# Nanobody mutations at the surface of a thioredoxin fold protein

The target is a thioredoxin fold domain-containing protein from Lacisediminimonas, and the sequence used may represent one domain of it. The site consists of a glycine-rich loop and the helical surfaces beside it.

Target sequence: MRSRTAWWHWAMLLFACAPAAFAGQTMLPHPSDLRQEAALVQRWGEPLVILFSMPDCSYCPEVRTNYLAPLVRSAAGKPGPVIREIDITSQQPMRGFRGEALTAAQFSRNYKIRVSPTVLMLDQDGTVLTEPLVGSGMGGFYGAYLDRALQSAQAGLQARRKAGVQ

Starting nanobody (VHH) sequence: QVQLQESGGGVVGPGGSLRLACAFSGRTFSDYNMAWFRQTPGEERDFVAAIQAIGGTTSYGDFVEGRFTITRDNAKNTVNLQMNFLKPEDTADYYCAASHPSSHSEADIYWGQGTQVTVSS

Computed backbone of the complex, before any changes:
Amino acid sequence: MRSRTAWWHWAMLLFACAPAAFAGQTMLPHPSDLRQEAALVQRWGEPLVILFSMPDCSYCPEVRTNYLAPLVRSAAGKPGPVIREIDITSQQPMRGFRGEALTAAQFSRNYKIRVSPTVLMLDQDGTVLTEPLVGSGMGGFYGAYLDRALQSAQAGLQARRKAGVQ
Amino acid sequence: QVQLQESGGGVVGPGGSLRLACAFSGRTFSDYNMAWFRQTPGEERDFVAAIQAIGGTTSYGDFVEGRFTITRDNAKNTVNLQMNFLKPEDTADYYCAASHPSSHSEADIYWGQGTQVTVSS
Repeated sequence: MRSRTAWWHWAMLLFACAPAAFAGQTMLPHPSDLRQEAALVQRWGEPLVILFSMPDCSYCPEVRTNYLAPLVRSAAGKPGPVIREIDITSQQPMRGFRGEALTAAQFSRNYKIRVSPTVLMLDQDGTVLTEPLVGSGMGGFYGAYLDRALQSAQAGLQARRKAGVQ
Repeated sequence: QVQLQESGGGVVGPGGSLRLACAFSGRTFSDYNMAWFRQTPGEERDFVAAIQAIGGTTSYGDFVEGRFTITRDNAKNTVNLQMNFLKPEDTADYYCAASHPSSHSEADIYWGQGTQVTVSS
């Protein structure tokens, strides 16, 4: 009489490990070409939100998982903030808002990012829409700061679009 | 263990001013970020203002429109909210809050019991 319970346990463990563990801890998308993000900003009228991170950033997982990733999930393919992540130490190639060749590190230096986490909110031209969220010093108030920044960025973006129509 | 006590609420006419105060005790006040939130019945709390422990950087909700000023006095263990040009829309319960910069959870925020501000014509 062969035990079928051990075989089912192994199969269940494989299912449980593959989808749930990696989905909950995946880094936010890296922008390989910011003209693609600019097109989304223009189409949706929503800001580009970039988390500037680095490998040894102790608060970056909290910002990613508890504050930014939920915004991606609640959008579910409909219009919403365009959420991306850039490692400030990485030599990974990317293209800027005008197609210029850059590395992630060079792009970060161009915005004078010196602290991680830093969250910027940009329009389709790479213009900063509101004061950046710098560091982790806000403590438990981080969510309130993020909500204010999003509201301010959304309002600023809409104001610029109306002025551009004139 | 952190305890917060608000005062200074009351009834004022449109265009009037109030100064809220929050007394902090139980821990080292100068280590804490301080904030004010407000709430109307049946709604979630709205962010009003914050002042960081380190550097004293301030931030305000957009609806404040330059009318409110948050300050802290580390010698008296108080944070204050000066509210000018009050509107009926500013009617709410105002809550003092404290958070340590190293805290990573909203569940670790300390809250006062609130003080009522009523702006009526």

All structures here are computed, so every effect on binding is a prediction rather than a measurement. Residues are numbered sequentially along each chain, without an antibody numbering scheme.

The target loop runs from S136 to G140 and leads into a helical stretch bearing F141, A144, Y145 and R148. A second helical region carries Y59, E62 and Y67. In the starting design, binder residues N33, A35, F37, A97, S99 and I109 surround target F141. Each candidate is made from, and compared with, the best design so far, called the parent.

## 1. S99->Y

If S99->Y is made, the parent is predicted to remain by far the better binder. In the parent, S99 of CDR3 hydrogen-bonds to the backbone of target G140 and rests against F141. The candidate cannot be placed reliably on the target. A tyrosine ring is probably too large for a position so close to the target's main chain.

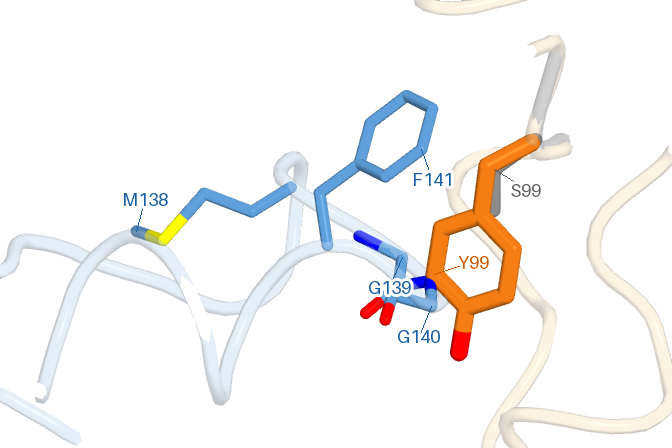
S99->Y overlaid on the parent's pose, with the old side chain in gray, the new one in orange and target M138, G139, G140 and F141 in blue. Only one of the repeated predictions is pictured each time, with dashes for its possible hydrogen bonds; the text goes by what most predictions agree on, which may be fewer bonds.

## 2. Q52->P, H104->F and E106->S

The predicted effect of Q52->P, H104->F and E106->S on affinity is strongly detrimental. In the parent, H104 of CDR3 lies against target Y59 and E62, while Q52 of CDR2 and E106 of CDR3 only graze the site. No dependable pose emerges for the candidate. Proline may distort CDR2, and phenylalanine lacks histidine's polar atoms, but the three effects cannot be separated.

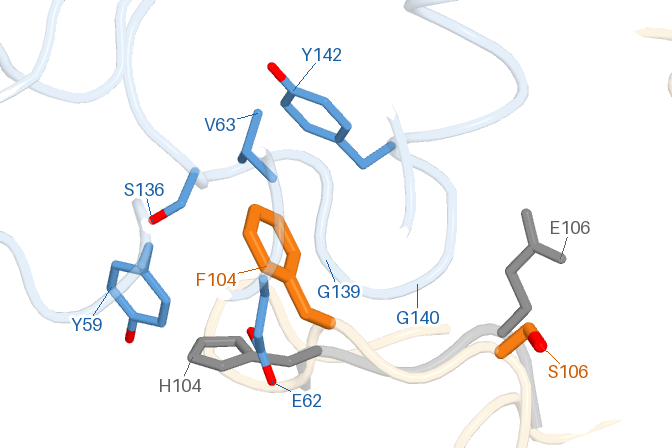
H104->F and E106->S, with target residues including Y59, E62, V63 and Y142.

## 3. S59->D

Under the S59->D variant, interaction with the target is predicted to be favoured. Binder S59, in CDR2, already touches target Y145 and hydrogen-bonds to R148. Aspartate packs against both, hydrogen-bonds to Y145 and forms a salt bridge with R148. A short, negatively charged side chain suits a tyrosine hydroxyl beside a positive arginine, which plausibly explains the gain. This candidate becomes the parent.

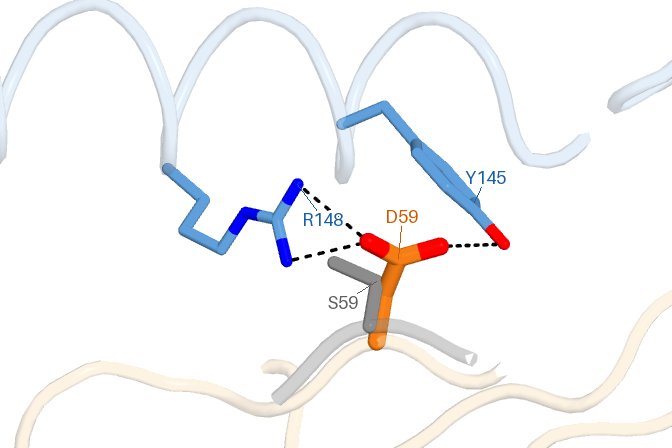
S59->D beside target Y145 and R148.

## 4. D59->E

When D59->E is introduced into the parent, predicted binding declines sharply. Glutamate keeps the charge but adds a methylene group, and the model no longer settles on a bound arrangement. Charge alone therefore appears insufficient: the bonds to target Y145 and R148 probably depend on aspartate's shorter reach. The binder keeps D59.

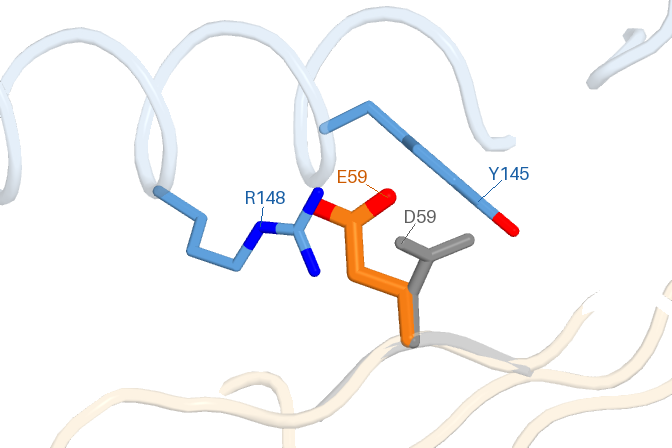
D59->E overlaid on the parent's pose, with target Y145 and R148.

## 5. A35->V, S99->T and S103->P

If A35->V, S99->T and S103->P go ahead, the parent is expected to be much the better binder. Its A35 (CDR1) and S99 both contact target F141, and S103 (CDR3) brushes target G139 and G140. The candidate's pose is uncertain. Two branched side chains may crowd F141, and proline may restrict CDR3, though no single mutation can be blamed.

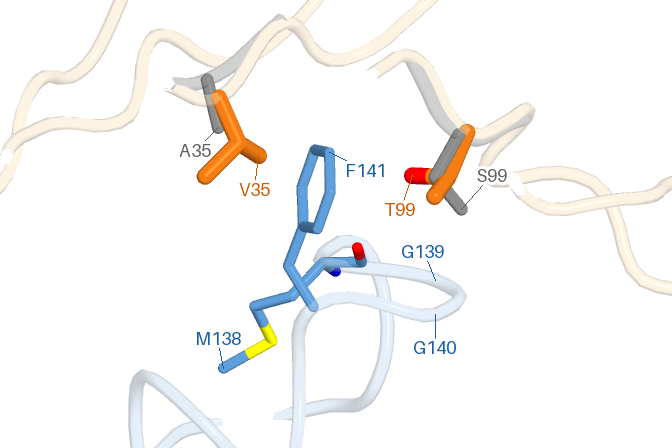
S99->T and A35->V overlaid on the parent's pose, with target M138 through F141.

## 6. Q52->I

Essentially no effect on affinity is expected from Q52->I. The binder's glutamine makes only glancing contact with target Y145, and isoleucine makes equally faint contact with G137, M138 and Y145. Exchanging a polar side chain for a hydrophobic one seems to matter little when neither is well engaged. The parent is unchanged.

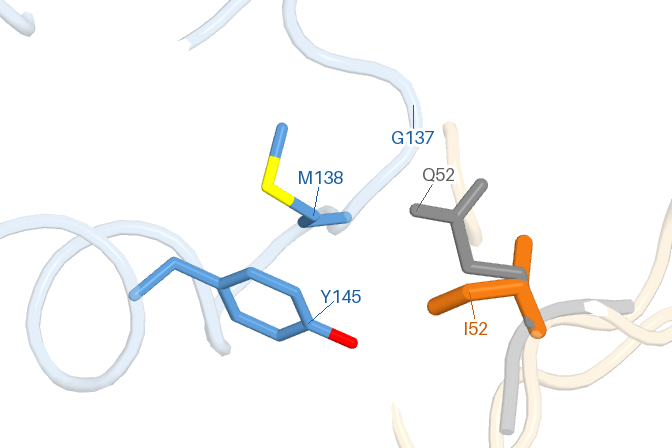
Q52->I with target G137, M138 and Y145.

## 7. M34->R, Q52->I and S103->N

With M34->R, Q52->I and S103->N together, the modelled interaction is favoured. Binder positions 34 (CDR1) and 52 remain marginal to the interface, but N103 now forms a backbone-to-backbone hydrogen bond with target G140. Elsewhere, framework F47 gains contact with target Y145. Binder H104 leaves target E62, packs against S136 and hydrogen-bonds to its backbone.

Because the N103 bond involves the main chain, a better seating of CDR3 is a possible explanation. Q52->I is neutral alone, but the other two mutations are not isolated, so the credit belongs to the set. All three are carried forward.

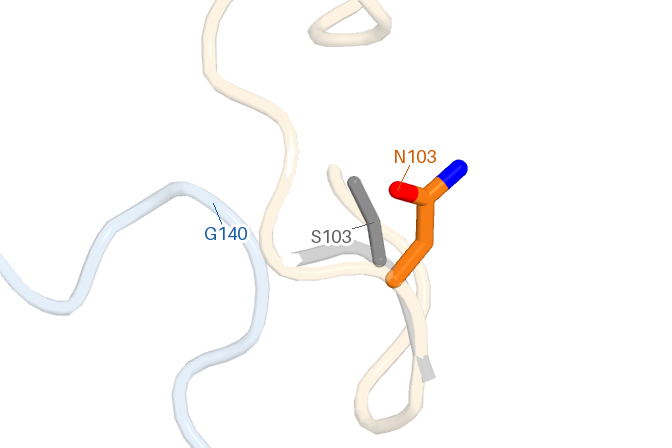
S103->N beside target G140.

## 8. A98->S, P101->I and S102->Y

When A98->S, P101->I and S102->Y enter CDR3, computed binding falls steeply. In the parent, P101 rests on target G137, A98 scarcely reaches target F141, and S102 has no consistent partner. The candidate yields no trustworthy pose. Losing proline's rigidity next to the target loop may contribute, as may the added bulk.

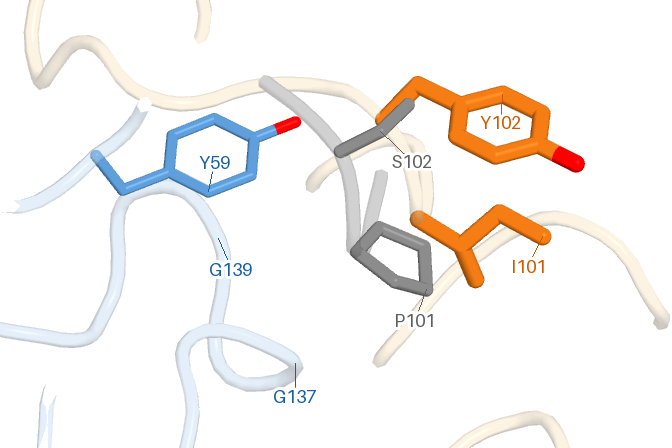
P101->I and S102->Y overlaid on the parent's pose, with target Y59, G137 and G139.

## 9. R34->Q, A35->G and N103->H

If R34->Q, A35->G and N103->H are made, the parent is predicted to bind far better than the candidate. Glycine removes the methyl group that meets target F141, histidine replaces the residue bonded to target G140, and binder R34 has little direct contact to lose. Without a reliable pose, it is unclear which change matters most.

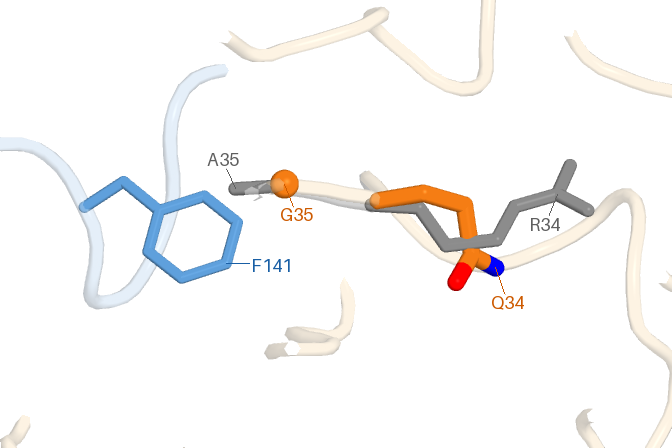
A35->G and R34->Q overlaid on the parent's pose, with target F141.

## 10. R34->Y, A98->L and S102->M

The computed effect of R34->Y, A98->L and S102->M on affinity is severely detrimental. Binder R34 and A98 only skim target F141, and S102 makes no lasting contact, so the parent's contacts do not explain the loss. The candidate's placement is unresolved. The new side chains might disturb the nanobody's own loop packing.

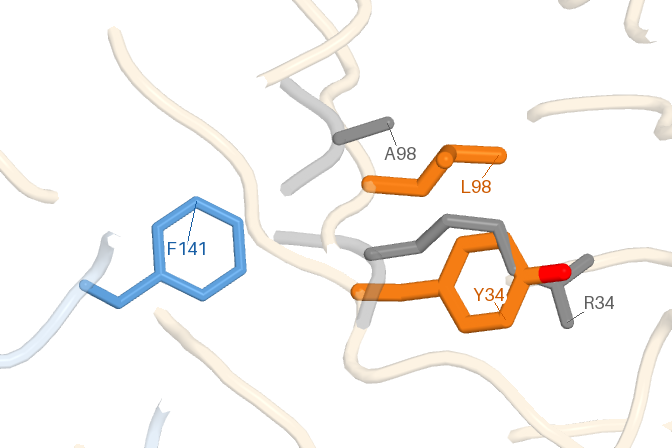
R34->Y and A98->L with target F141.

## 11. A97->V

Under the A97->V variant, interaction is predicted to be heavily disfavoured. A97, at the base of CDR3, lines the pocket around target F141. Valine adds just two methyl groups, yet no credible complex results. This single mutation suggests that the pocket has little room to spare, even for a hydrophobic addition.

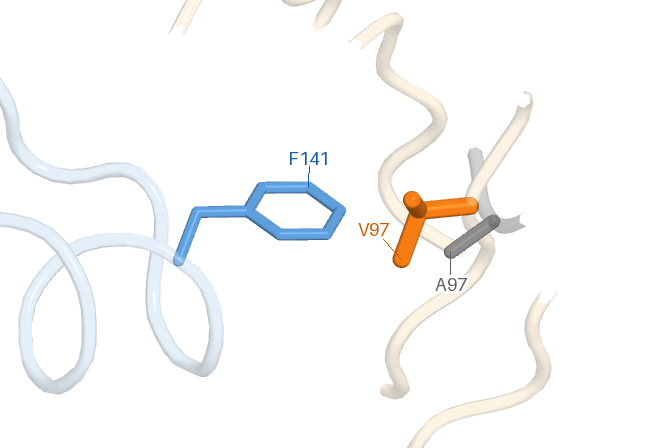
A97->V beside target F141.

## 12. E106->F

When E106->F is introduced, predicted binding declines greatly. In the current parent, E106 hydrogen-bonds to target Y67. The candidate adopts a different pose, in which F106 lies against target A144, Y145 and R148 and its backbone hydrogen-bonds to D147. The aromatic ring thus finds new partners, but apparently at the expense of the original arrangement.

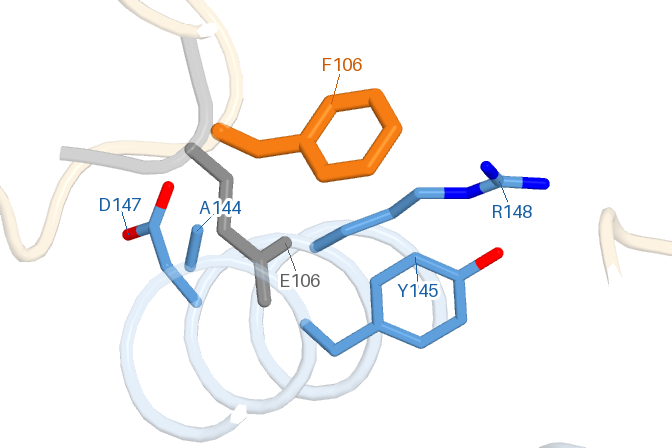
E106->F with the parent overlaid on the new pose, showing target A144, Y145, D147 and R148.

## 13. D59->V

If D59->V goes ahead, the parent is expected to stay the better binder. Valine contacts target M138 and Y145 but cannot reproduce the hydrogen bond to Y145 or the salt bridge with R148. The pose shifts: binder D46 pairs with target R148, and binder F47 and I52 reach target M138.

In exchange, binder A50 loses contact with target Y145, the binder Y60 backbone loses its hydrogen bond to target R148, and binder S99 loses its bond to target G140. Aspartate therefore seems to help align the wider interface.

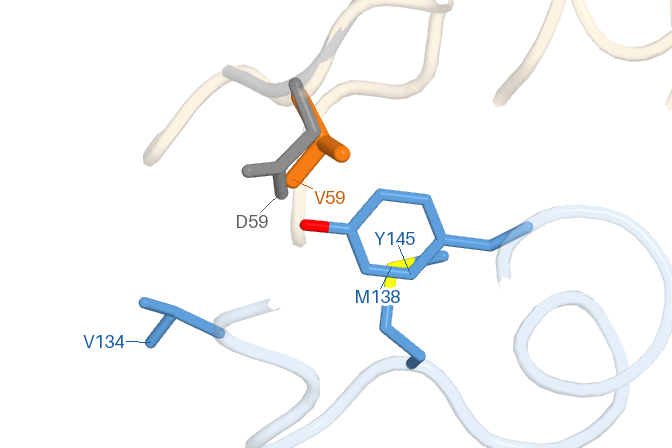
D59->V with the parent overlaid on the new pose, showing target V134, M138 and Y145.

## 14. N33->I, I52->F and H104->T

The expected effect of N33->I, I52->F and H104->T on affinity is strongly detrimental. In CDR1, isoleucine touches target M138 and F141 but gives up asparagine's hydrogen bonds to the G137 and M138 backbone. Binder F52 packs against target Y145. Binder T104 keeps target Y59 and hydrogen-bonds to E62, but loses S136 and G139.

Binder F47 and A50 also lose target A144 and Y145, respectively, while binder E106 gains packing with target Y67. Lost bonds to the target loop are a plausible cause, although none of the mutations is tested alone.

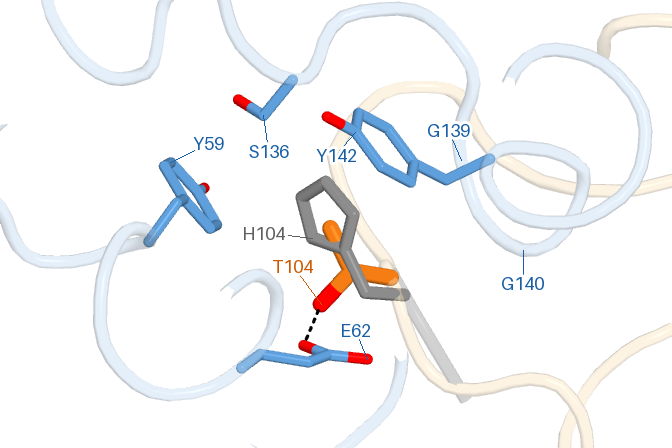
H104->T with target residues including Y59, E62, S136 and G139.

## 15. S102->E

Under the S102->E variant, the modelled interaction is essentially unaffected. Neither side chain holds a steady contact with the target, so the added charge appears to have no partner. Binder N33 and I52 gain contact with target M138, without evident benefit. The parent retains S102.

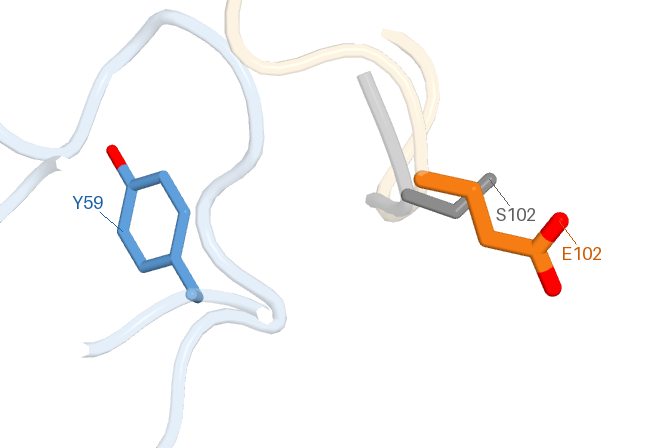
S102->E with target Y59.

## 16. H104->M

When H104->M is introduced into the parent, predicted binding improves. Histidine contacts target Y59, S136 and G139. Methionine keeps these partners, extends to E62, V63, Y67 and Y142, and hydrogen-bonds to Y67 through its own backbone. Histidine's bond to the target S136 backbone is lost, as is the bond from binder E106 to target Y67.

A flexible hydrophobic chain probably fills the space between the target's loop and helices more fully than a rigid ring, outweighing those losses. The mutation is kept.

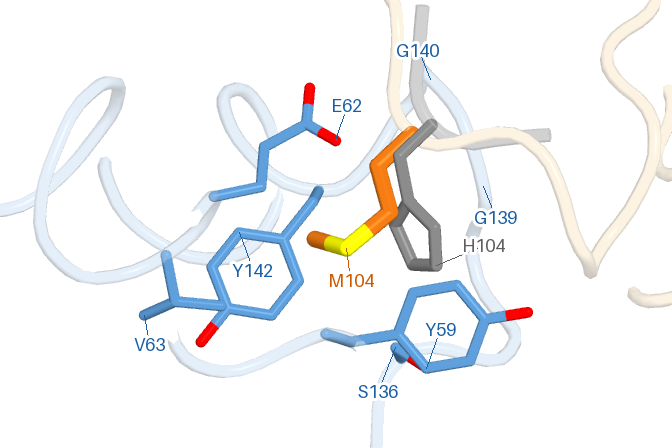
H104->M with target residues including Y59, E62, V63, S136 and Y142.

## The resulting design and the target's preferences

Candidate 16 is the best design overall. It carries M34->R, Q52->I, S59->D, S103->N and H104->M, has a confidently modelled interface, and is predicted to bind far better than the starting nanobody.

Final sequence: QVQLQESGGGVVGPGGSLRLACAFSGRTFSDYNRAWFRQTPGEERDFVAAIIAIGGTTDYGDFVEGRFTITRDNAKNTVNLQMNFLKPEDTADYYCAASHPSNMSEADIYWGQGTQVTVSS

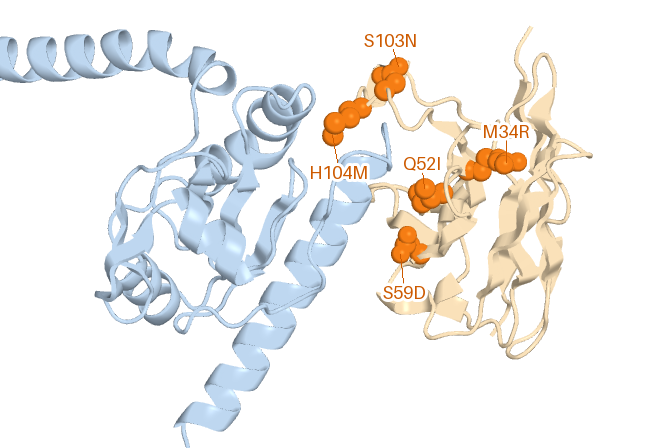
The whole final complex, with the target in pale blue, the binder in pale orange and side chains that differ from the start as orange spheres.

The predictions favour a close-fitting pocket for target F141, with small binder residues at A35, A97 and S99 and hydrophobic walls from F37 and I109. Along the target's glycine-rich loop, they favour keeping hydrogen bonds to the main chain, supplied by the binder's N33 and S99 side chains and N103 backbone, with P101 resting alongside.

Beside this core, binder F47 and A50 cover target Y145, and aspartate is the best of the residues tried at binder position 59. In the final model it retains its hydrogen bond to target Y145, although the salt bridge is no longer seen and target R148 is held by the binder's Y60 backbone. At binder position 104, the predictions favour methionine, a flexible hydrophobic side chain that reaches target Y59, V63, Y67 and Y142. Binder positions 52 and 102 accept isoleucine and glutamate, respectively, with little predicted change.

The models argue against extra bulk at binder positions 97 and 99, a longer acid or valine at 59, and phenylalanine at 106. Replacing N33, A35 or P101, or enlarging A98, also looks unfavourable, though that evidence comes only from combined mutations.